Nanobody design against a putative Campylobacter phage lysozyme

Target, possibly a single domain of the protein: MWVDGDKAVKVEINRDIGILRIRAFMCAIKYGEGTAGTNGYEINVGGKLFTRDYGKDFSDHPRYYVKSVNSTAAGAYQIMPDTWDMILKNHGKTYSITDFSPANQDKACLVLIKHTRGALNLIINGKIDEAVRSRTDNKFKRLHYEWASMPDSPYGQRTITMEKFMEYYMYHLELEKRDISDLAIDDEEIKRFLD

Starting nanobody, numbered sequentially along the chain: QVQLVESGGGSVQAGGSLRLSCVASGDISSLRLMGWFRQAPGKEREGVAALKPISGSTYYADSVKGRFTVSLDNAKNTVYLQMNSLKPEDTALYYCAAGVKGRSARLNVERYSYWGQGTQVTVSA

Predicted structure:
């Protein structure tokens, strides 16, 4: 009998598919943020590349303010500089996050999922809708508070539907099952976020 | 489906530099892993450097870290290997390789489905 809860044996069973679900979920975030595909890890808010167009590199968050959209968000997950600084301060040593490389952007995404929004175990267990938008858990505001493009995000910005989010998630889940991935992070680094 | 053509090999004195090029053609949008391997006489083929074309992440064998740099020019579908501070033990036939898999074990030959013919690099003492 499968019980929806965190027992040591059931946690180990879920890790085989749970990593693939995590990877697919991260790809789906990139779709909603407009950063999927080649160059996604270099995208500055507004669509230019912080490398090619602004002379930045991956040594730090580019911190490039774009007045037309009133934002400084950057990279595959469109992370704000203050959010990036908080991730480095609170979790940088634990996960070896030292720069804004594509792999460390992936780690930062996992920090937000796990530590800021408490949604990692929901994703591992296939509870994708609840990970995005659960309205019954007052301990954590879920991932639609983290990324404004997500279904039912409260910020009054353009969002994608839950149906569309699930389509992209399922598409990438099938690719990940075949060892085909658009992410920079490998499974060994994702495992550091488990437990 | 994917063809790989290497160039840039040659002879150089120890401490010198060479830049290898590999032009990819065919169904290149499917590639998720590109890299360089080498084989010295009497030795097994070993991974040297790899990159993931979508993310740009790079990976290196311990023996070449800090000396070699792999890069990709997406506009030209060309992967490069910049080899600096060359040593006689870098002498080998260098192969460009590509594959569609490789989240882990990126320097393992099993991850690569497409191979070039090789270009010789010779480093004199």
């Amino acid at each position: 009998m499968w019980v929806d809860g965190d027992k040591a044996v059931k946690v180990e069973i879920n890790r085989d598919i749970g990593i693939l679900r995590i990877r697919a979920f991260m790809c789906a975030i990139k779709y909603g943020e407009g950063t999927a595909g080649t160059n996604g890890y270099e995208i500055n808010v507004g669509g230019k590349l912080f490398t090619r167009d602004y002379g930045k590199d991956f040594s730090d968050h580019p911190r490039y303010y774009v007045k037309s959209v009133n934002s400084t968000a950057a990279g595959a997950y469109q992370i704000m500089p203050d959010t990036w600084d908080m991730i480095l301060k609170n979790h940088g040593k634990t996960y070896s996050i030292t720069d804004f490389s594509p792999a460390n952007q992936d780690k930062a995404c996992l920090v937000l999922i796990k530590h800021t929004r408490g949604a990692l175990n929901l994703i591992i267990n296939g509870k994708i809708d609840e990970a995005v938008r659960s309205r019954t858990d007052n301990k954590f505001k879920r991932l639609h508070y983290e990324w404004a493009s997500m279904p039912d995000s409260p910020y009054g910005q353009r969002t994608i539907t839950m149906e569309k989010f699930m389509e992209y998630y399922m598409y990438h889940l099938e690719l990940e099952k075949r060892d085909i991935s658009d992410l920079a992070i490998d499974d060994e680094e994702i495992k550091r976020f488990l437990d | 489906q994917v063809q790989l053509v290497e160039s840039g090999g040659g002879s150089v004195q120890a401490g010198g530099s060479l830049r290898l090029s590999c032009v990819a053609s065919g169904d290149i949008s499917s590639l998720r892993l590109m890299g360089w391997f080498r084989q010295a006489p009497g030795k097994e083929r070993e991974g040297v450097a790899a990159l993931k074309p979508i993310s740009g992440s790079t990976y290196y064998a311990d023996s070449v870290k800090g000396r070699f740099t792999v890069s990709l020019d997406n506009a030209k579908n060309t992967v490069y290997l910049q080899m600096n501070s060359l040593k006689p033990e870098d002498t080998a036939l260098y192969y460009c390789a590509a594959g569609v898999k490789g989240r882990s074990a990126r320097l393992n030959v099993e991850r690569y489905s497409y191979w070039g013919q090789g270009t010789q690099v010779t480093v004199s003492a």

Every structure and binding outcome here is computed, and none has been measured.

Trial 1. Arg32→Asn in CDR1 with Lys101→Arg in CDR3 is predicted to be very harmful. In the starting design, Arg32 forms a salt bridge with target Asp182 and rests against Ile180, while Lys101 lies against target Asp179. The variant has no reliable placement. Losing the charge at 32 is a plausible cause, though the mutations are not tested separately.

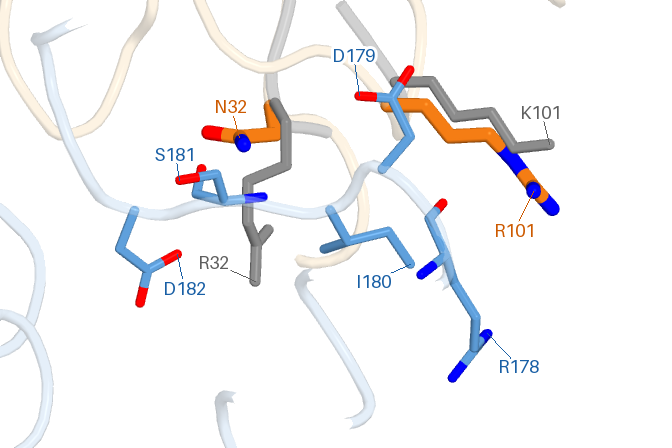
Arg32→Asn and Lys101→Arg on the earlier pose near target Asp179, Ile180 and Asp182, with old side chains gray, new ones orange and target residues blue. The close-ups each come from a single predicted structure, whose polar contacts are dashed; the description keeps to bonds found in a majority of the models.

Trial 2. Arg32→His with Arg103→Thr gives a far poorer predicted binder, with no dependable pose. Binder Arg103, in CDR3, forms salt bridges with target Glu176, Asp179 and Asp187 and hydrogen-bonds to the Glu176 backbone, despite sitting near the like-charged Arg23. Short, neutral threonine probably cannot serve this acidic cluster, and mostly uncharged histidine is an unlikely substitute opposite Asp182.

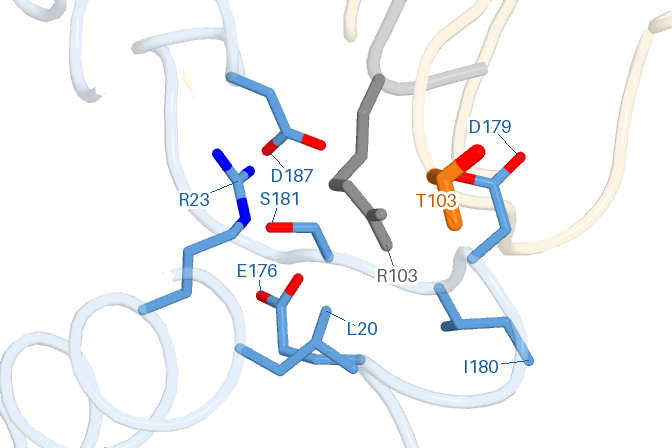
Arg103→Thr on the earlier pose, among target Arg23, Glu176, Asp179 and Asp187.

Trial 3. Pairing Arg103→His with Ser104→Lys is predicted to do great harm. The original Ser104 only grazes target Asp186 and Glu188. Lysine might seem suited to those acids, but the variant cannot be placed with confidence, suggesting that a charge next door does not replace Arg103.

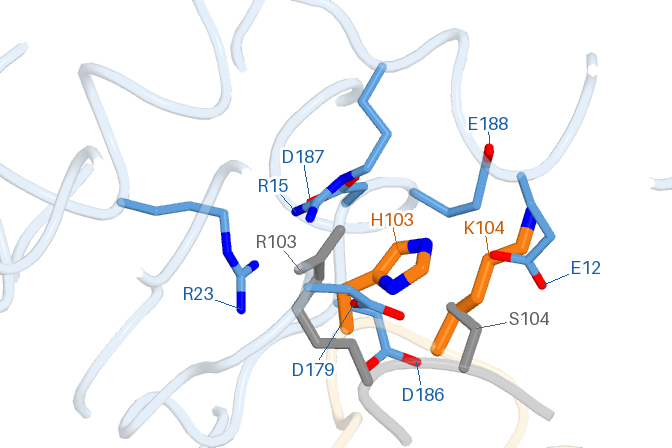
Arg103→His and Ser104→Lys with target Arg23, Asp179, Asp186, Asp187 and Glu188.

Trial 4. Ser57→Asn in CDR2 with Arg103→Trp makes a much poorer predicted binder whose pose is uncertain. Ser57 merely brushes target Pro102, Ala103 and Ala184, so the larger loss is probably at 103, where tryptophan offers bulk but no charge for the salt bridges.

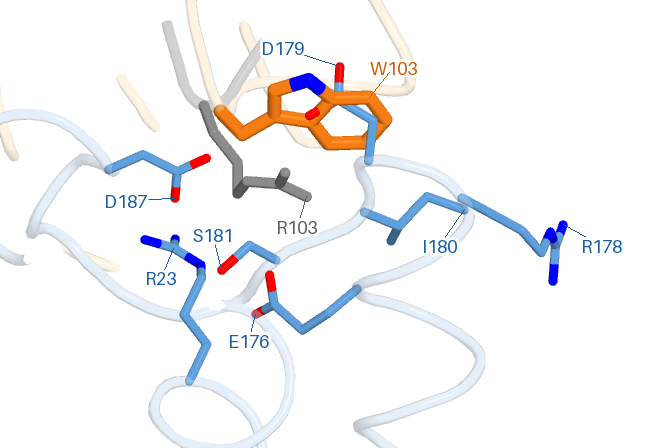
Arg103→Trp on the earlier pose, near target Arg23, Glu176, Asp179 and Asp187.

Trial 5. Ile54→Arg in CDR2 and Gly102→Met in CDR3 are together predicted to be very harmful. Binder Ile54 sits against target Gly37 and Asp182, and Gly102 lightly touches Asp179. Either longer side chain could crowd the interface, but no credible pose emerges to show whether it does.

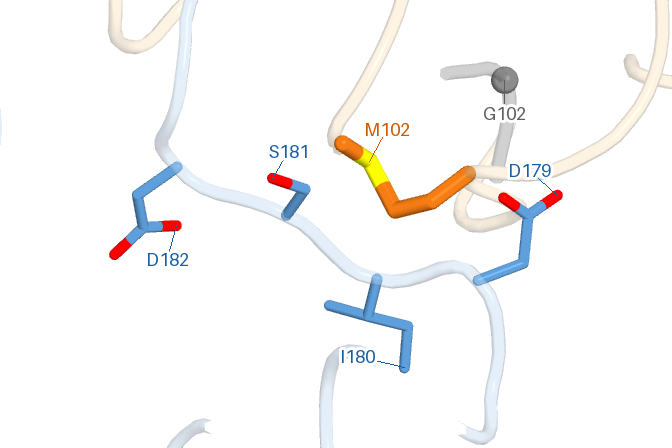
Gly102→Met on the earlier pose, beside target Asp179 to Asp182.

Trial 6. Ser55→Gly in CDR2 with Ser104→Asn is predicted to be helpful and becomes the running best. Asn104 reaches further than serine, nestling against target Asp187 and hydrogen-bonding to its side chain and backbone. Gly55 gives up serine's packing with target Tyr41 and Ala184, keeping only light contact with Pro102 and Ala184.

The pose also shifts. Binder Arg32 and Lys52 gain hydrogen bonds to the target backbone at Ser181 and Leu183 respectively, although Lys52 nears the like-charged Arg23. Arg32 leaves Ile180, Ile54 leaves Gly37, and Arg103 loses its Glu176 salt bridge. Asn104's bonds are an appealing explanation, but neither mutation can take sole credit.

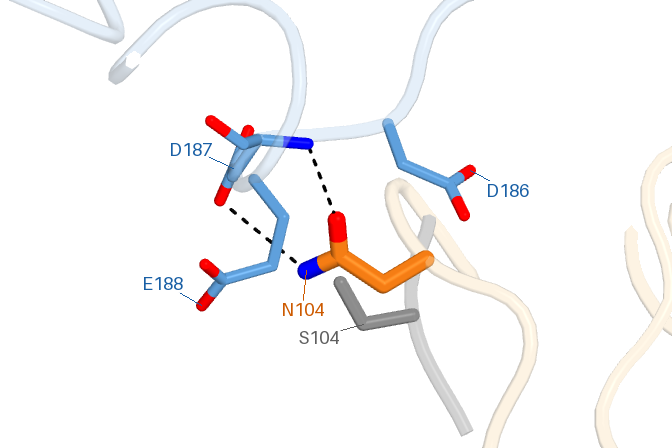
Ser104→Asn beside target Asp186, Asp187 and Glu188.

Trial 7. On its own, Arg32→Glu yields a far poorer predicted binder that finds no settled pose. Arg32 bonds to the target's Ser181 backbone and pairs with Asp182. Glutamate can do neither and would probably repel the aspartate. This single mutation shows that position 32 matters in the predictions.

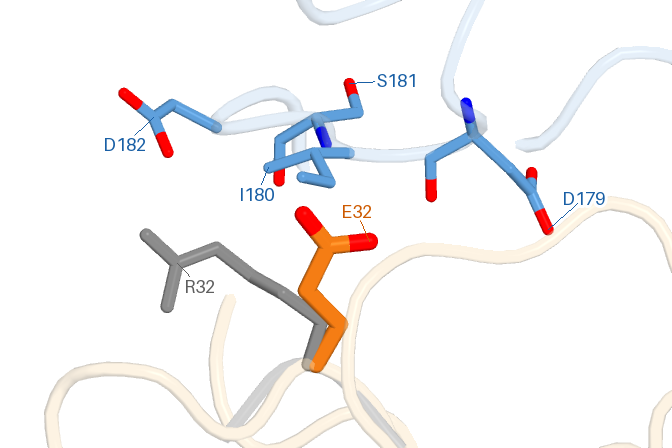
Arg32→Glu on the earlier pose, near target Ser181 and Asp182.

Trial 8. Lys101→Leu with Asn104→Phe is predicted to be severely harmful, leaving the binding mode unresolved. Leucine removes a positive charge beside target Asp179, and phenylalanine cannot make asparagine's side-chain hydrogen bonds at Asp187. Hydrophobic groups seem a poor match for these carboxylates, though either mutation could be responsible.

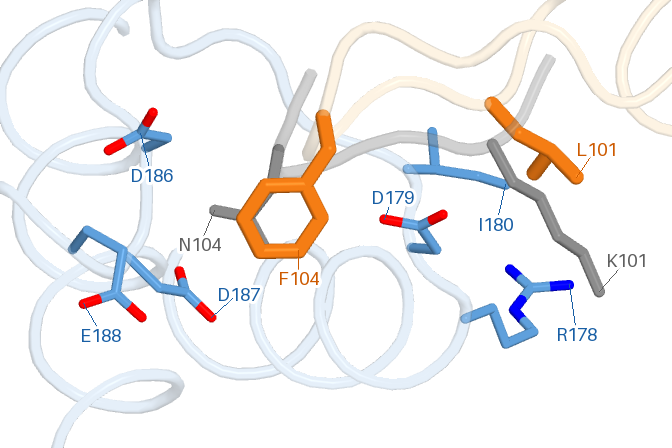
Lys101→Leu and Asn104→Phe with target Asp179, Ile180, Asp186 and Asp187.

Trial 9. Arg103→Gly with Asn104→Gly produces a much poorer predicted binder with no trustworthy pose. Gone are the side chains that pair with target Asp179, bond to Asp187 and lie against Leu20 and Arg23. Adjacent glycines may also leave CDR3 too flexible.

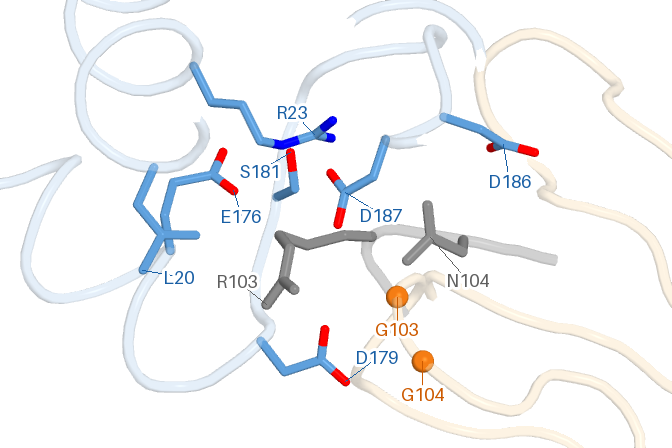
Arg103→Gly and Asn104→Gly on the earlier pose, near target Leu20, Arg23, Asp179 and Asp187.

Trial 10. Gly102→Ser with Arg111→Tyr, both in CDR3, is predicted to be harmless but no improvement, so neither is kept. Ser102 preserves glycine's main-chain hydrogen bond with target Asp179 and adds a bond to the Ser181 backbone. Tyr111 loses arginine's salt bridge to Asp179 and makes no lasting contact. Elsewhere, binder Arg106 gains a salt bridge to Asp186, while Arg32 and Lys52 lose their Ser181 and Leu183 bonds. Gains and losses may cancel.

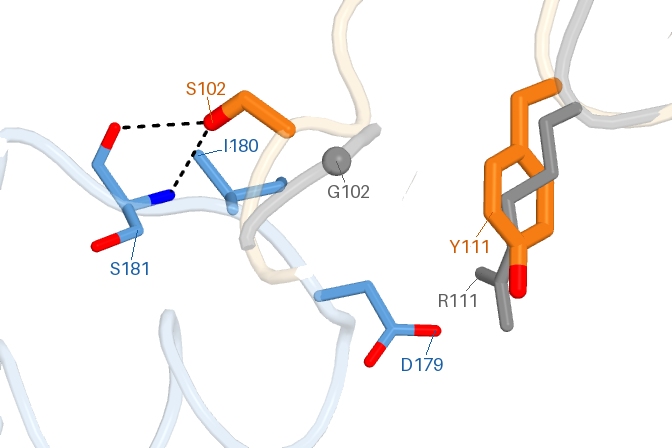
Gly102→Ser and Arg111→Tyr with target Asp179, Ile180 and Ser181.

Trial 11. Leu31→Val with Arg32→Lys, both in CDR1, is predicted to be very harmful, and the variant docks unconvincingly. Leu31 has no persistent target contact, whereas Arg32 engages Ser181 and Asp182. Lysine keeps the charge, so arginine's reach and hydrogen-bonding shape may matter, or valine may disturb the loop.

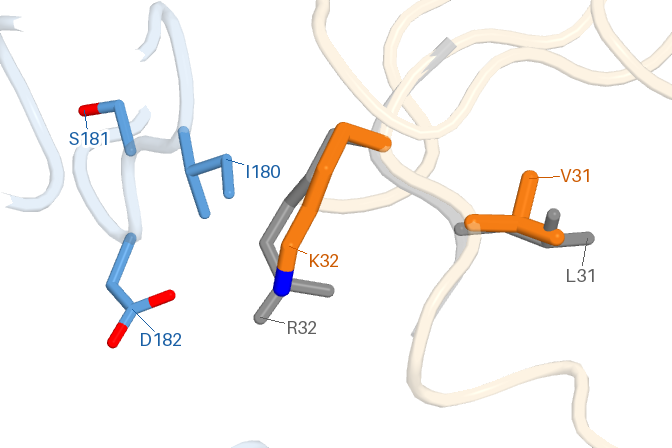
Leu31→Val and Arg32→Lys on the earlier pose, near target Ile180, Ser181 and Asp182.

Trial 12. Ser57→Thr alone gives a far better predicted binder and is carried forward. In the running best, Ser57 hydrogen-bonds to target Asp186; threonine bonds to the Ala184 backbone instead. Binder Lys52 now packs against Ala184 as Ile54 leaves it, and Arg103 gains packing with Asp187 and a main-chain bond to Asp179. Threonine's branched side chain may hold the hydroxyl in a better orientation and steady CDR2.

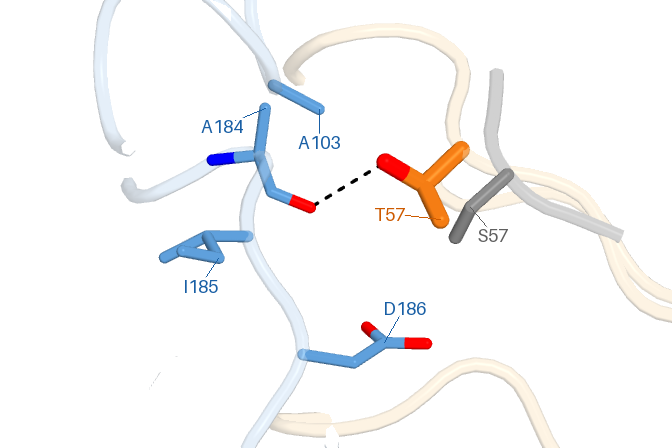
Ser57→Thr with target Ala103, Ala184, Ile185 and Asp186.

Trial 13. Thr57→Gly with Gly102→Pro is predicted to be highly harmful, and no clear pose survives. Glycine removes the hydroxyl that bonds to target Ala184. Proline restricts the CDR3 backbone and lacks an amide hydrogen, which could disrupt the main-chain bond with target Asp179. Either loss might suffice.

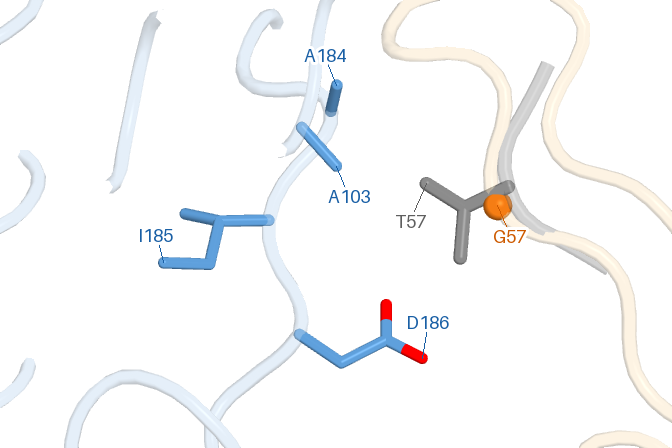
Thr57→Gly on the earlier pose, near target Ala184, Ile185 and Asp186.

Trial 14. Lys52→Arg in CDR2 with Arg103→Lys makes a far poorer predicted binder that cannot be reliably positioned. Lys52 pairs with target Asp186 and bonds to the backbone of Leu183, Ala184 and Ile185, while Arg103 spans Glu176, Asp179 and Asp187. Both charges are conserved, which suggests that shape matters at one or both positions.

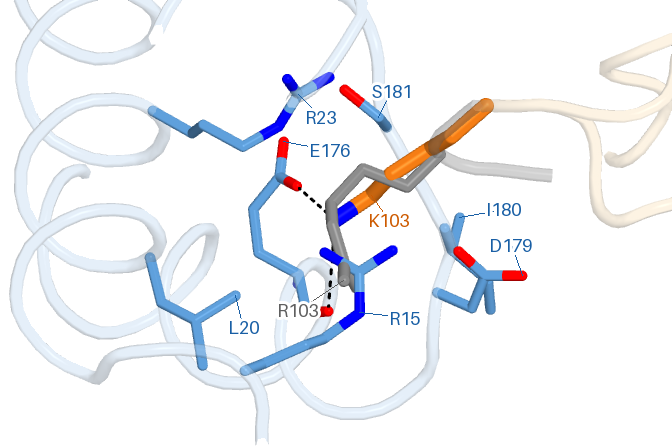
Arg103→Lys among target Leu20, Arg23, Glu176 and Asp179.

Trial 15. Ser30→Ile in CDR1 with Gly102→Ser is predicted to be helpful, and both join the running best. Ser102 again keeps the target Asp179 bond and adds one to the Ser181 backbone, this time with Arg111 retained. Binder Tyr59 and Asn104 gain hydrogen bonds to Asp186, and Val100 settles against Ile180. Arg32 loses its Ser181 bond, and Lys52 its Leu183 bond and Ala184 packing. Neither residue at 30 steadily touches the target, so contacts reveal no role for Ile30, though an indirect one is possible.

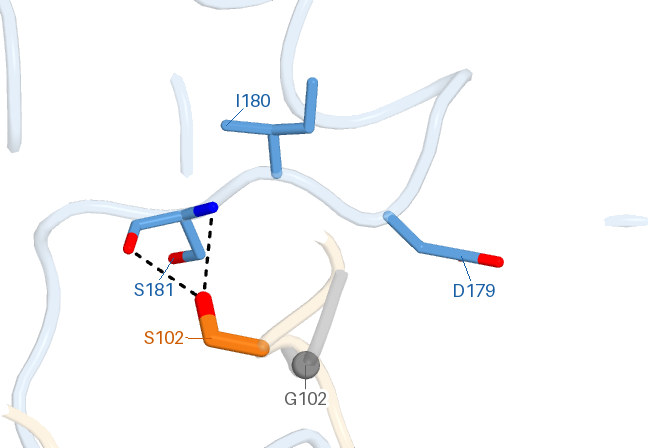
Gly102→Ser beside target Asp179, Ile180 and Ser181.

Trial 16. Arg32→Lys with Arg111→Gln gives a much poorer predicted binder. Lys32 keeps the salt bridge to target Asp182 and adds contact with Ile180, but Gln111 loses arginine's hold on Asp179. Binder Asn104 loses its Asp186 bond, and Arg106 switches from Glu188 to Asp186. The lost Asp179 salt bridge may contribute, yet trial 10 tolerates that loss, and Lys32 also appears in the poorer variant of trial 11. The contacts do not settle the cause.

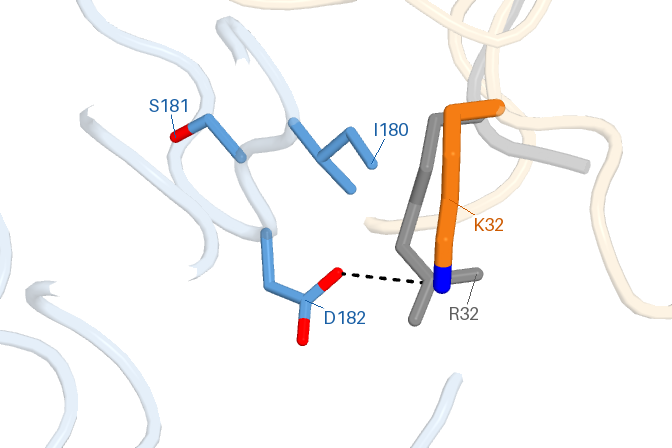
Arg32→Lys near target Ile180, Ser181 and Asp182.

The overall best comes from trial 15 and carries Ser30→Ile, Ser55→Gly, Ser57→Thr, Gly102→Ser and Ser104→Asn. It is a far better predicted binder than the start, with a confidently modelled interface.

Final sequence: QVQLVESGGGSVQAGGSLRLSCVASGDISILRLMGWFRQAPGKEREGVAALKPIGGTTYYADSVKGRFTVSLDNAKNTVYLQMNSLKPEDTALYYCAAGVKSRNARLNVERYSYWGQGTQVTVSA

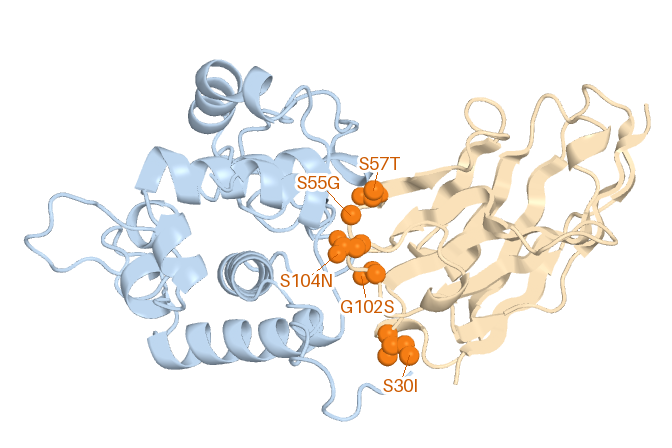
The final complex, with the target pale blue, the binder pale orange and side chains that differ from the start as orange spheres.

The predictions favor a binder that meets the target's acidic stretch from Glu176 to Glu188 with well-placed positive charges. Binder Arg103 pairs with Asp179 and Asp187, Arg32 with Asp182, Lys52 with Asp186, Arg106 with Glu188, and Arg111 with Asp179. Every variant replacing Arg32 or Arg103 fares far worse, even with lysine, although only Arg32→Glu is tested alone. Arg111 appears more negotiable.

Around these charges, the predictions favor compact polar side chains that bond to the target backbone: Thr57 at Ala184, the clearest single gain, along with Ser102 at Ser181 and Asn104 at Asp187. Binder Tyr59 hydrogen-bonds to Asp186, while Ile54, Val100 and Lys101 supply packing along the target loop. The predictions argue against an acid at 32 and, on the weaker evidence of paired mutations, against hydrophobic residues at 101 to 104, proline at 102, glycine at 57, 103 or 104, and treating lysine and arginine as interchangeable.